# A nanobody against the ribonuclease VapC

The starting design is a nanobody that lies across a mostly helical face of VapC, a bacterial ribonuclease. All structures here are computer models, and all effects on binding are predictions drawn from them rather than measurements.

Target sequence: MIGLDTNVLVRFLVEDDPDQGRAARALFDRLTEADPGFLSREVMIETVWVLERAYRFDRAQISGALSGLLDAAELVIEAGEDIALALERYRKGGPGMADHMIRIAADRAGCDTVYTFDRKAAAQGDMTLLT

Starting nanobody: QVQLVETGGGLVQAGGSLRLSCAASGRFISLWPMAWFRQAPGTEREFVALIDNIGNPDYADSVKGRFVISRDNDKNMAYLQMNSLKSEDTAIYYCGAKGGLIIGGLRGPEDYDYWGQGTQVTVSS

Predicted starting complex, target first:
Amino acid sequence: MIGLDTNVLVRFLVEDDPDQGRAARALFDRLTEADPGFLSREVMIETVWVLERAYRFDRAQISGALSGLLDAAELVIEAGEDIALALERYRKGGPGMADHMIRIAADRAGCDTVYTFDRKAAAQGDMTLLT
Amino acid sequence: QVQLVETGGGLVQAGGSLRLSCAASGRFISLWPMAWFRQAPGTEREFVALIDNIGNPDYADSVKGRFVISRDNDKNMAYLQMNSLKSEDTAIYYCGAKGGLIIGGLRGPEDYDYWGQGTQVTVSS
């Protein structure tokens, strides 16, 4: 099992660098269910940010692509159920992917609330505004 | 190693219907846009329809309202339902797939990285 960094995943998803894109596709072609690639939750969160901010994809395009990765037998995605839930919430709106993941992680730890200075996260991310 | 195989072509009378299928065998094909193109003798390959990774379709003006593109990502299939067929729809129909999310151009044959061998559709009067 091999770990995949954000820039490798981005080159696989986005055809904007022919040499790195070819290398990323060759690496993904070698993955199997018996010898998979690993994507951490940090890589998944950062990939959403890169696709949104650097490449200007909309939330539906991003969520669709990353949900497709969740279905791949050749990939092991850390906290895949939580990532799937976060992608669903992210697609519907509210704060960014990272804020959805923070709220979900807090739920798993049994937190009563998550404090934030971010008014959008408080209003739409089920967090408590700290004043 | 993406392979695309078209089926469902054949001979049909004008006004009839056909459903083309494109079976994709390859890794991560569900992440990419897929399209149908067609080529009649003595012409260039012509855009017919595309469907993006989340199911949004786009059509050439000449087929709008008559053709419906769809995909089934669980089965790695794309479909083209062709209704109200005309003699000018006679062509070899090709399934194409893009190898990434760059959405600069999707209507040109040069925008697609993988192609099937094509299936013949013949519309008789």

Residues are numbered sequentially along each chain, not by an antibody scheme. In the binder's CDR1 loop, Arg27 reaches the target's backbone and Glu74, while Phe28, Leu31 and Trp32 cover a largely nonpolar patch. Ile54 of CDR2 rests on target Ala60. From CDR3, Leu101 and Ile103 meet target Phe57, and Ile102 and Asp113 lie near target Glu15.

## The polar edge of CDR1

Arg27Tyr replaces a binder side chain that forms a salt bridge with target Glu74 and hydrogen bonds to the backbone of target Phe28 and Leu31. Predicted binding is weaker, and the starting design is kept. No reliable pose emerges, perhaps because a rigid, neutral ring cannot serve a site that offers backbone oxygens and an acid.

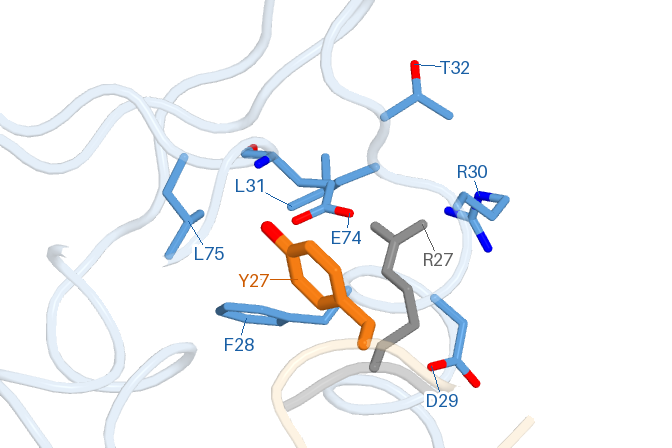
Arg27Tyr near target Phe28, Leu31 and Glu74, with the old side chain in gray, the new one in orange and target residues in blue. Throughout, dashed lines are the polar contacts of just the one model drawn; some don't hold up in repeat predictions, and the text doesn't count them.

## CDR3 and the surface around target Glu15

Gly99His adds a side chain where the binder only grazes target Phe12, Glu15 and Arg25. Predicted binding strengthens, making this the best design so far. Histidine packs against all three and hydrogen bonds to Glu15 and the Phe12 backbone, so it probably fills a gap while satisfying its polar lining. Binder Tyr114 also gains a hydrogen bond to target Arg25.

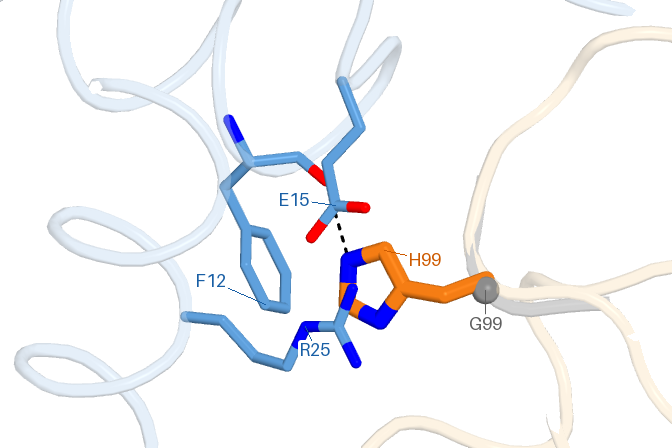
Gly99His with target Phe12, Glu15 and Arg25.

Ile102Tyr changes a residue that, with His99 in place, has no lasting contact with the target. The variant is predicted to bind more strongly and is carried forward. Its new hydrogen bond to target Gln61 comes from the binder's backbone, so the ring may help indirectly by shaping the loop.

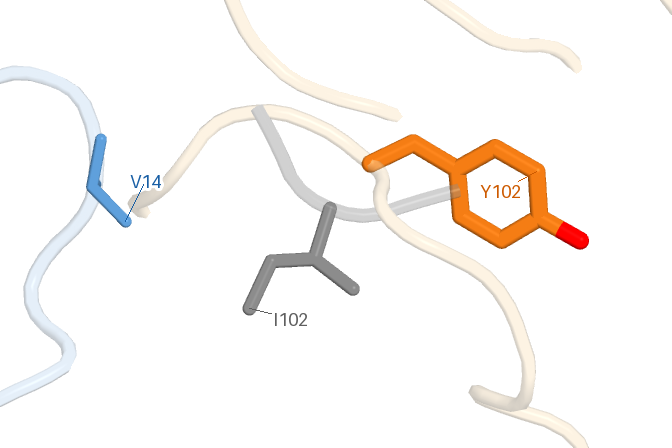
Ile102Tyr with target Val14.

Tyr114Asn removes the tyrosine that hydrogen bonds to target Arg25. Predicted binding is essentially unchanged, and Tyr114 stays. Asparagine makes no persistent contact, which suggests that the lost bond contributes little.

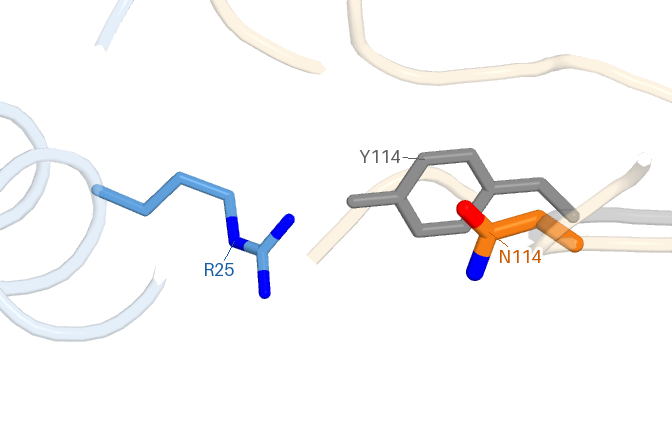
Tyr114Asn with target Arg25.

His99Leu puts a nonpolar side chain in place of the ring bonded to target Phe12 and Glu15. This weakens predicted binding, so histidine is retained. Leucine touches only target Arg25, and the hydrogen bonds from binder Tyr102 and Tyr114 disappear. Bulk alone seems insufficient at this polar site.

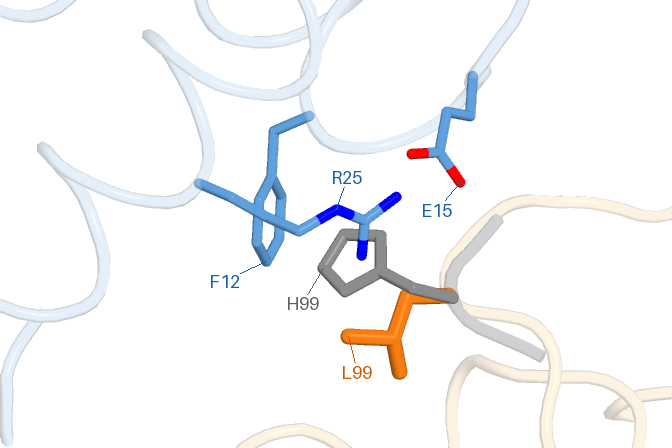
His99Leu with target Phe12, Glu15 and Arg25.

## CDR1 along the target helices

Arg27Phe/Phe28Tyr alters two neighbors. Arg27 holds the target's backbone and Glu74, while binder Phe28 nestles among target Phe12, Phe28, Leu69, Ala72, Glu74 and Leu75. Predicted binding is far weaker, and the pair is dropped. The model finds no dependable pose. Losing arginine's hydrogen bonds or pushing a hydroxyl into a mostly nonpolar pocket could each be responsible.

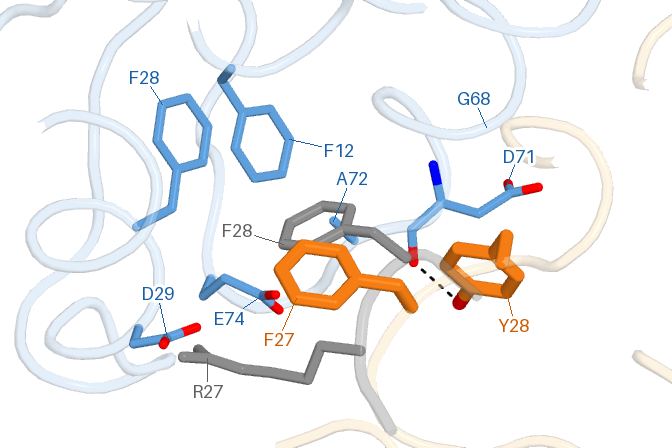
Arg27Phe/Phe28Tyr with target Phe12, Phe28, Asp29, Ala72 and Glu74.

Arg27His/Leu31Ala shortens both that arginine and the binder leucine lying on target Ala65 and Gly68. Again predicted binding is much weaker, and neither substitution is kept. His27 retains one of three backbone partners, target Asp29, and lacks the salt bridge, while Ala31 reaches only Gly68. Both side chains may be too short, though their effects cannot be separated.

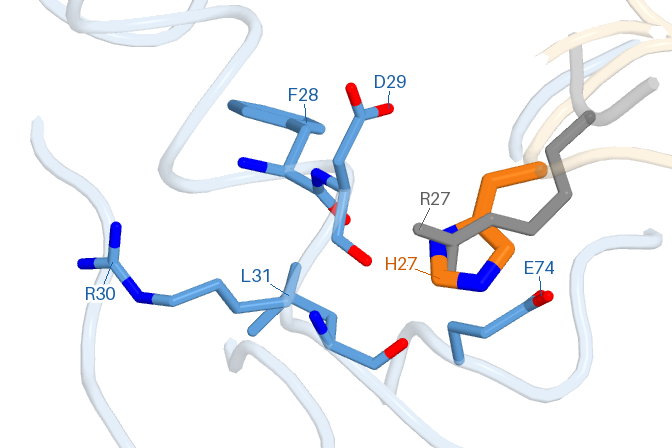
Arg27His with target Phe28, Asp29, Leu31 and Glu74.

## CDR3 and CDR2 near target Phe57 and Ala60

Leu101Lys places a charge where leucine packs against target Leu13, Phe57 and Ala65 and pairs its backbone with that of Leu13. Weaker predicted binding leaves the best design so far unchanged. The nanobody adopts another pose, with Lys101 packing and backbone bonding at target Val14 instead. The original nonpolar site probably accommodates a charge poorly.

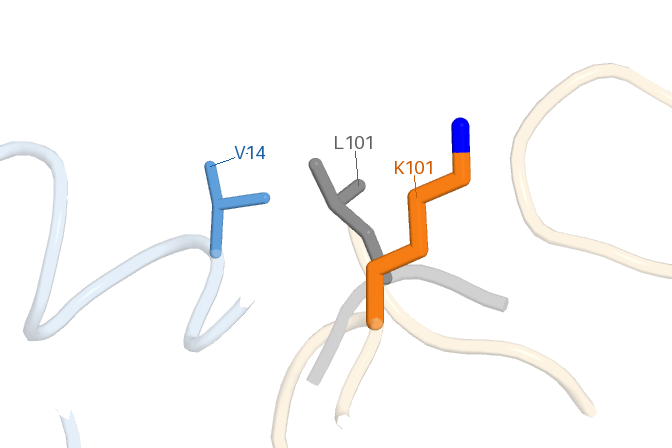
Leu101Lys with target Val14, the old binder laid onto the new pose.

Asn53Arg lengthens a CDR2 residue that just brushes target Gln61, Gly64 and Ala65. Predicted binding stays about level, and Asn53 remains. Arginine packs on Gly64 and hydrogen bonds to its backbone, but binder Phe28 loses touch with target Leu69. An added contact need not bring a net gain.

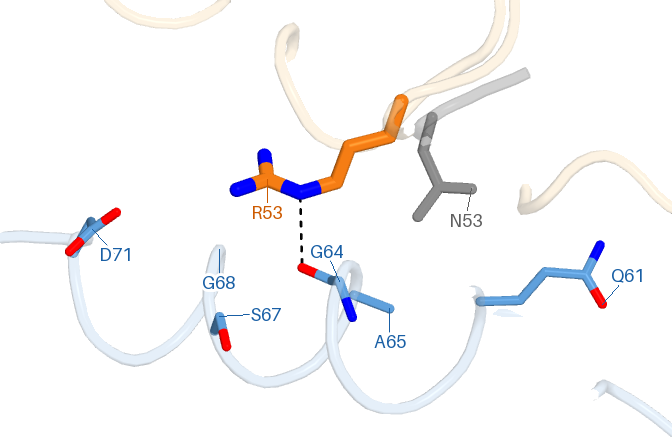
Asn53Arg with target Gln61, Gly64 and Ala65.

## Contacts across the three loops

Trp32Val/Ile54Asp replaces the tryptophan on target Phe12 and Leu13 and the isoleucine on target Ala60 and Gln61. Predicted binding becomes far weaker, and the variant is set aside. No convincing pose is found. Valine offers much less surface than tryptophan, and aspartate puts a charge at a packing contact, so either could be the cause.

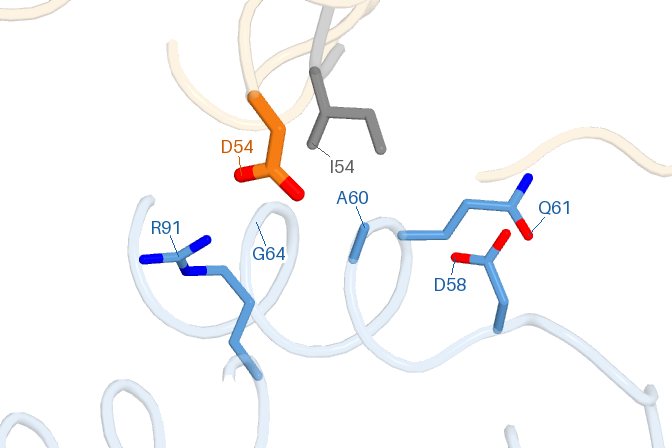
Ile54Asp with target Asp58, Ala60, Gln61 and Gly64.

Arg27Pro/Leu101His changes both the arginine at target Glu74 and the leucine among target Leu13, Phe57 and Ala65. The prediction is for much weaker binding, so both original residues stay. Here too the pose is uncertain. Proline cannot donate hydrogen bonds and histidine is more polar than leucine, which may disturb two separate footholds.

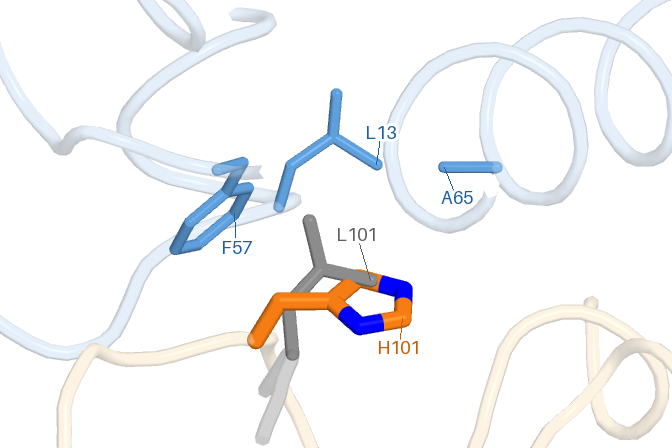
Leu101His with target Leu13, Phe57 and Ala65.

Arg27Lys/Ile103Arg swaps the same arginine for another long base and replaces an isoleucine resting on target Phe57. Predicted binding is stronger, and this becomes the best design so far. Lys27 keeps the backbone bonds to target Phe28, Asp29 and Leu31, and still packs on Glu74 without the salt bridge. Arg103 spans target Val14 and Phe57, plausibly using its long hydrocarbon stem. Neither substitution can be credited alone.

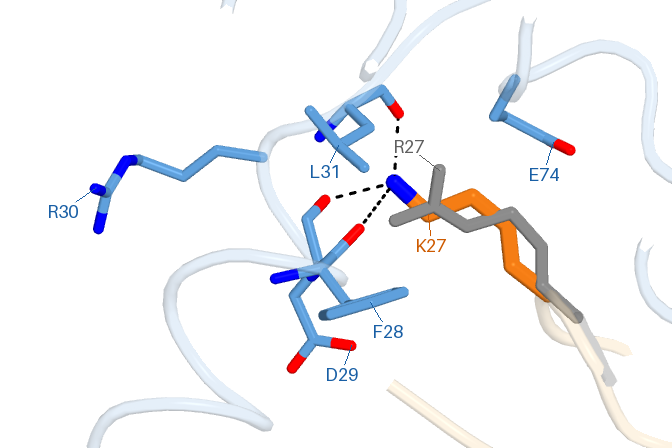
Arg27Lys with target Phe28, Asp29, Leu31 and Glu74.

## The middle of CDR3

Leu101Trp enlarges the side chain held by target Leu13, Phe57 and Ala65. Predicted binding is far weaker, and leucine is kept. Tryptophan preserves the backbone bond to Leu13 but no longer packs on it, reaching target Gln61 instead. Binder Tyr102 trades its Gln61 bond for one to target Val14, and Lys27 loses contacts. The large ring probably displaces the loop.

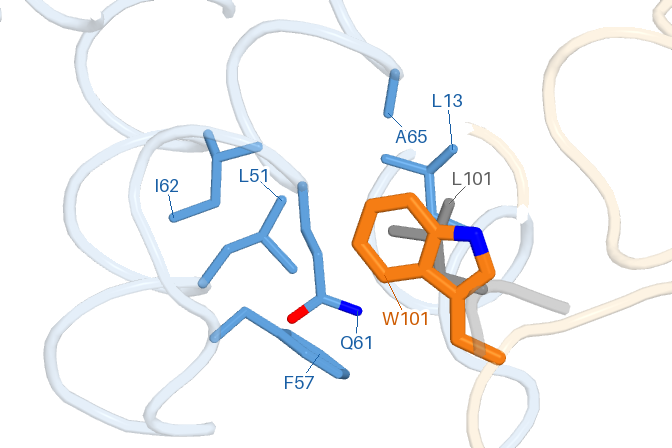
Leu101Trp with target Leu13, Phe57, Gln61 and Ala65.

Gly100Ser/Tyr102Arg changes a glycine that skims target Leu13 and Val14, along with the tyrosine whose backbone bonds to target Gln61. The pair is discarded, with much weaker predicted binding. Ser100 bonds to the Val14 backbone and Arg102 packs on Val14 and Phe57, but the Gln61 bond goes, as does the bond from binder His99 to target Phe12. The new contacts seem to come at the expense of the loop's earlier fit.

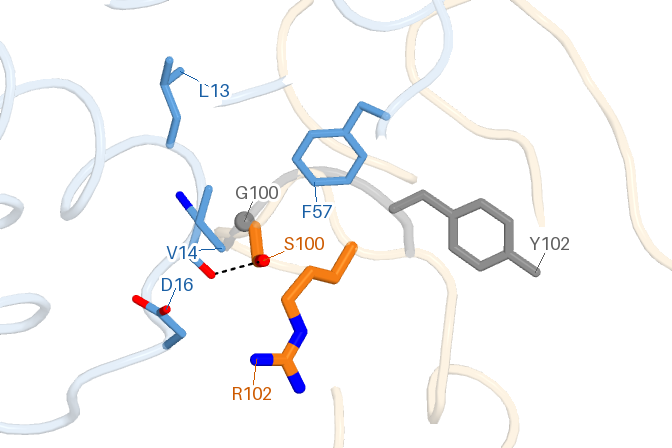
Gly100Ser/Tyr102Arg with target Leu13, Val14, Asp16 and Phe57.

## The helix surface at target Ala65 and Gly68

Leu31Phe/Arg103Leu replaces the binder leucine on target Ala65 and Gly68 and the arginine on target Val14 and Phe57. Binding is predicted to be weaker, so neither is adopted. Phe31 adds contacts with target Leu13 and Leu69, yet Leu103 misses Val14, and binder Lys27 and His99 each lose a bond to the target's backbone. The bulkier ring may shift the binder, or the shorter reach at 103 may matter.

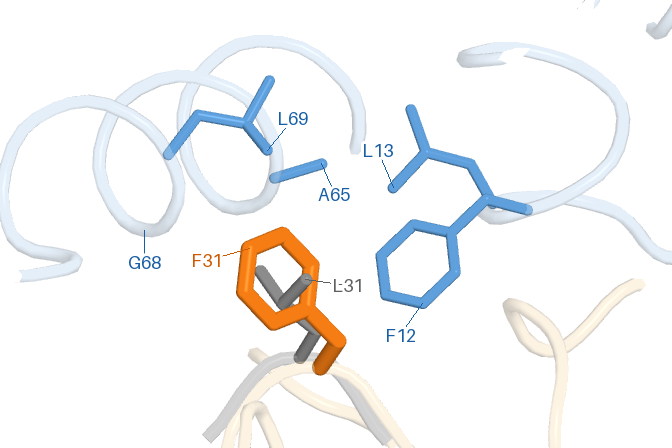
Leu31Phe with target Leu13, Ala65, Gly68 and Leu69.

Leu31Thr puts a smaller, polar residue at the same contact with target Ala65 and Gly68. On its own it makes predicted binding far weaker, and Leu31 stays. Threonine still touches both, but binder Trp32 comes away from target Phe12 and Leu13. Leucine probably helps seat its neighbor as well as covering the helix.

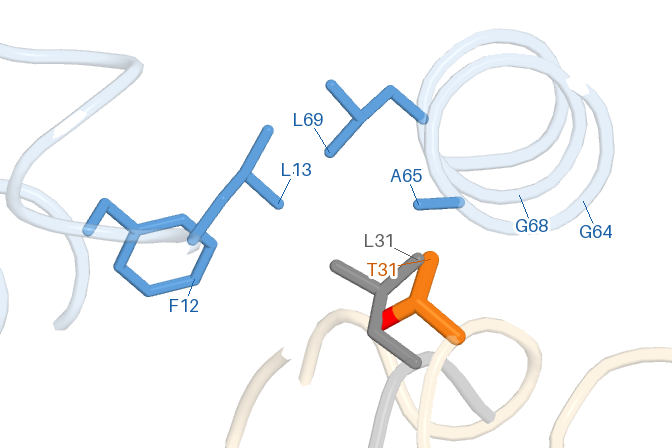
Leu31Thr with target Phe12, Leu13, Ala65 and Gly68.

## The assembled interface

The best design overall carries Arg27Lys/Gly99His/Ile102Tyr/Ile103Arg. Its modelled interface is confident, and its predicted binding is far stronger than that of the starting design.

Final nanobody: QVQLVETGGGLVQAGGSLRLSCAASGKFISLWPMAWFRQAPGTEREFVALIDNIGNPDYADSVKGRFVISRDNDKNMAYLQMNSLKSEDTAIYYCGAKHGLYRGGLRGPEDYDYWGQGTQVTVSS

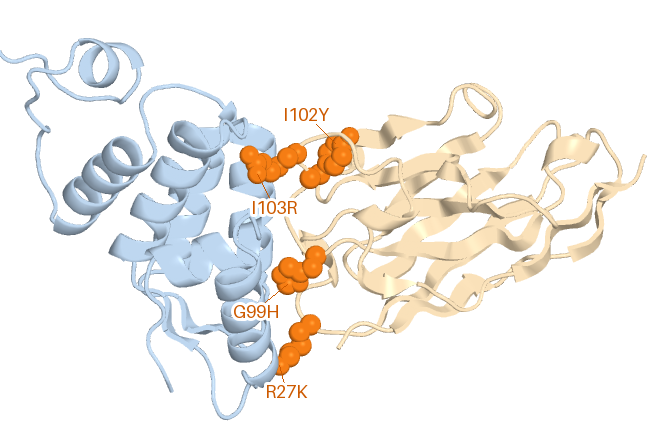
The whole final complex, with the target in pale blue, the binder in pale orange and side chains that differ from the start as orange spheres.

## What VapC asks of a binder

The predictions favor a closely fitted nonpolar center. Leucine suits binder position 31, over target Ala65 and Gly68, and position 101, among target Leu13, Phe57 and Ala65. Binder Phe28, Trp32 and Ile54 also appear worth keeping, although they were changed only in pairs.

Around this center, the predictions favor a long, basic side chain at binder position 27 to reach the target's backbone near Glu74, and histidine at 99 to bond with target Phe12 and Glu15. Tyrosine is preferred to isoleucine at 102. Arginine at 103, across target Val14 and Phe57, is supported as part of a pair with Lys27. Binder positions 53 and 114 tolerate the substitutions tried.

The choices to avoid are rings at binder position 27, leucine at 99, a small polar residue at 31, and lysine or tryptophan at 101. New contacts that cost existing backbone hydrogen bonds tend to accompany weaker predicted binding.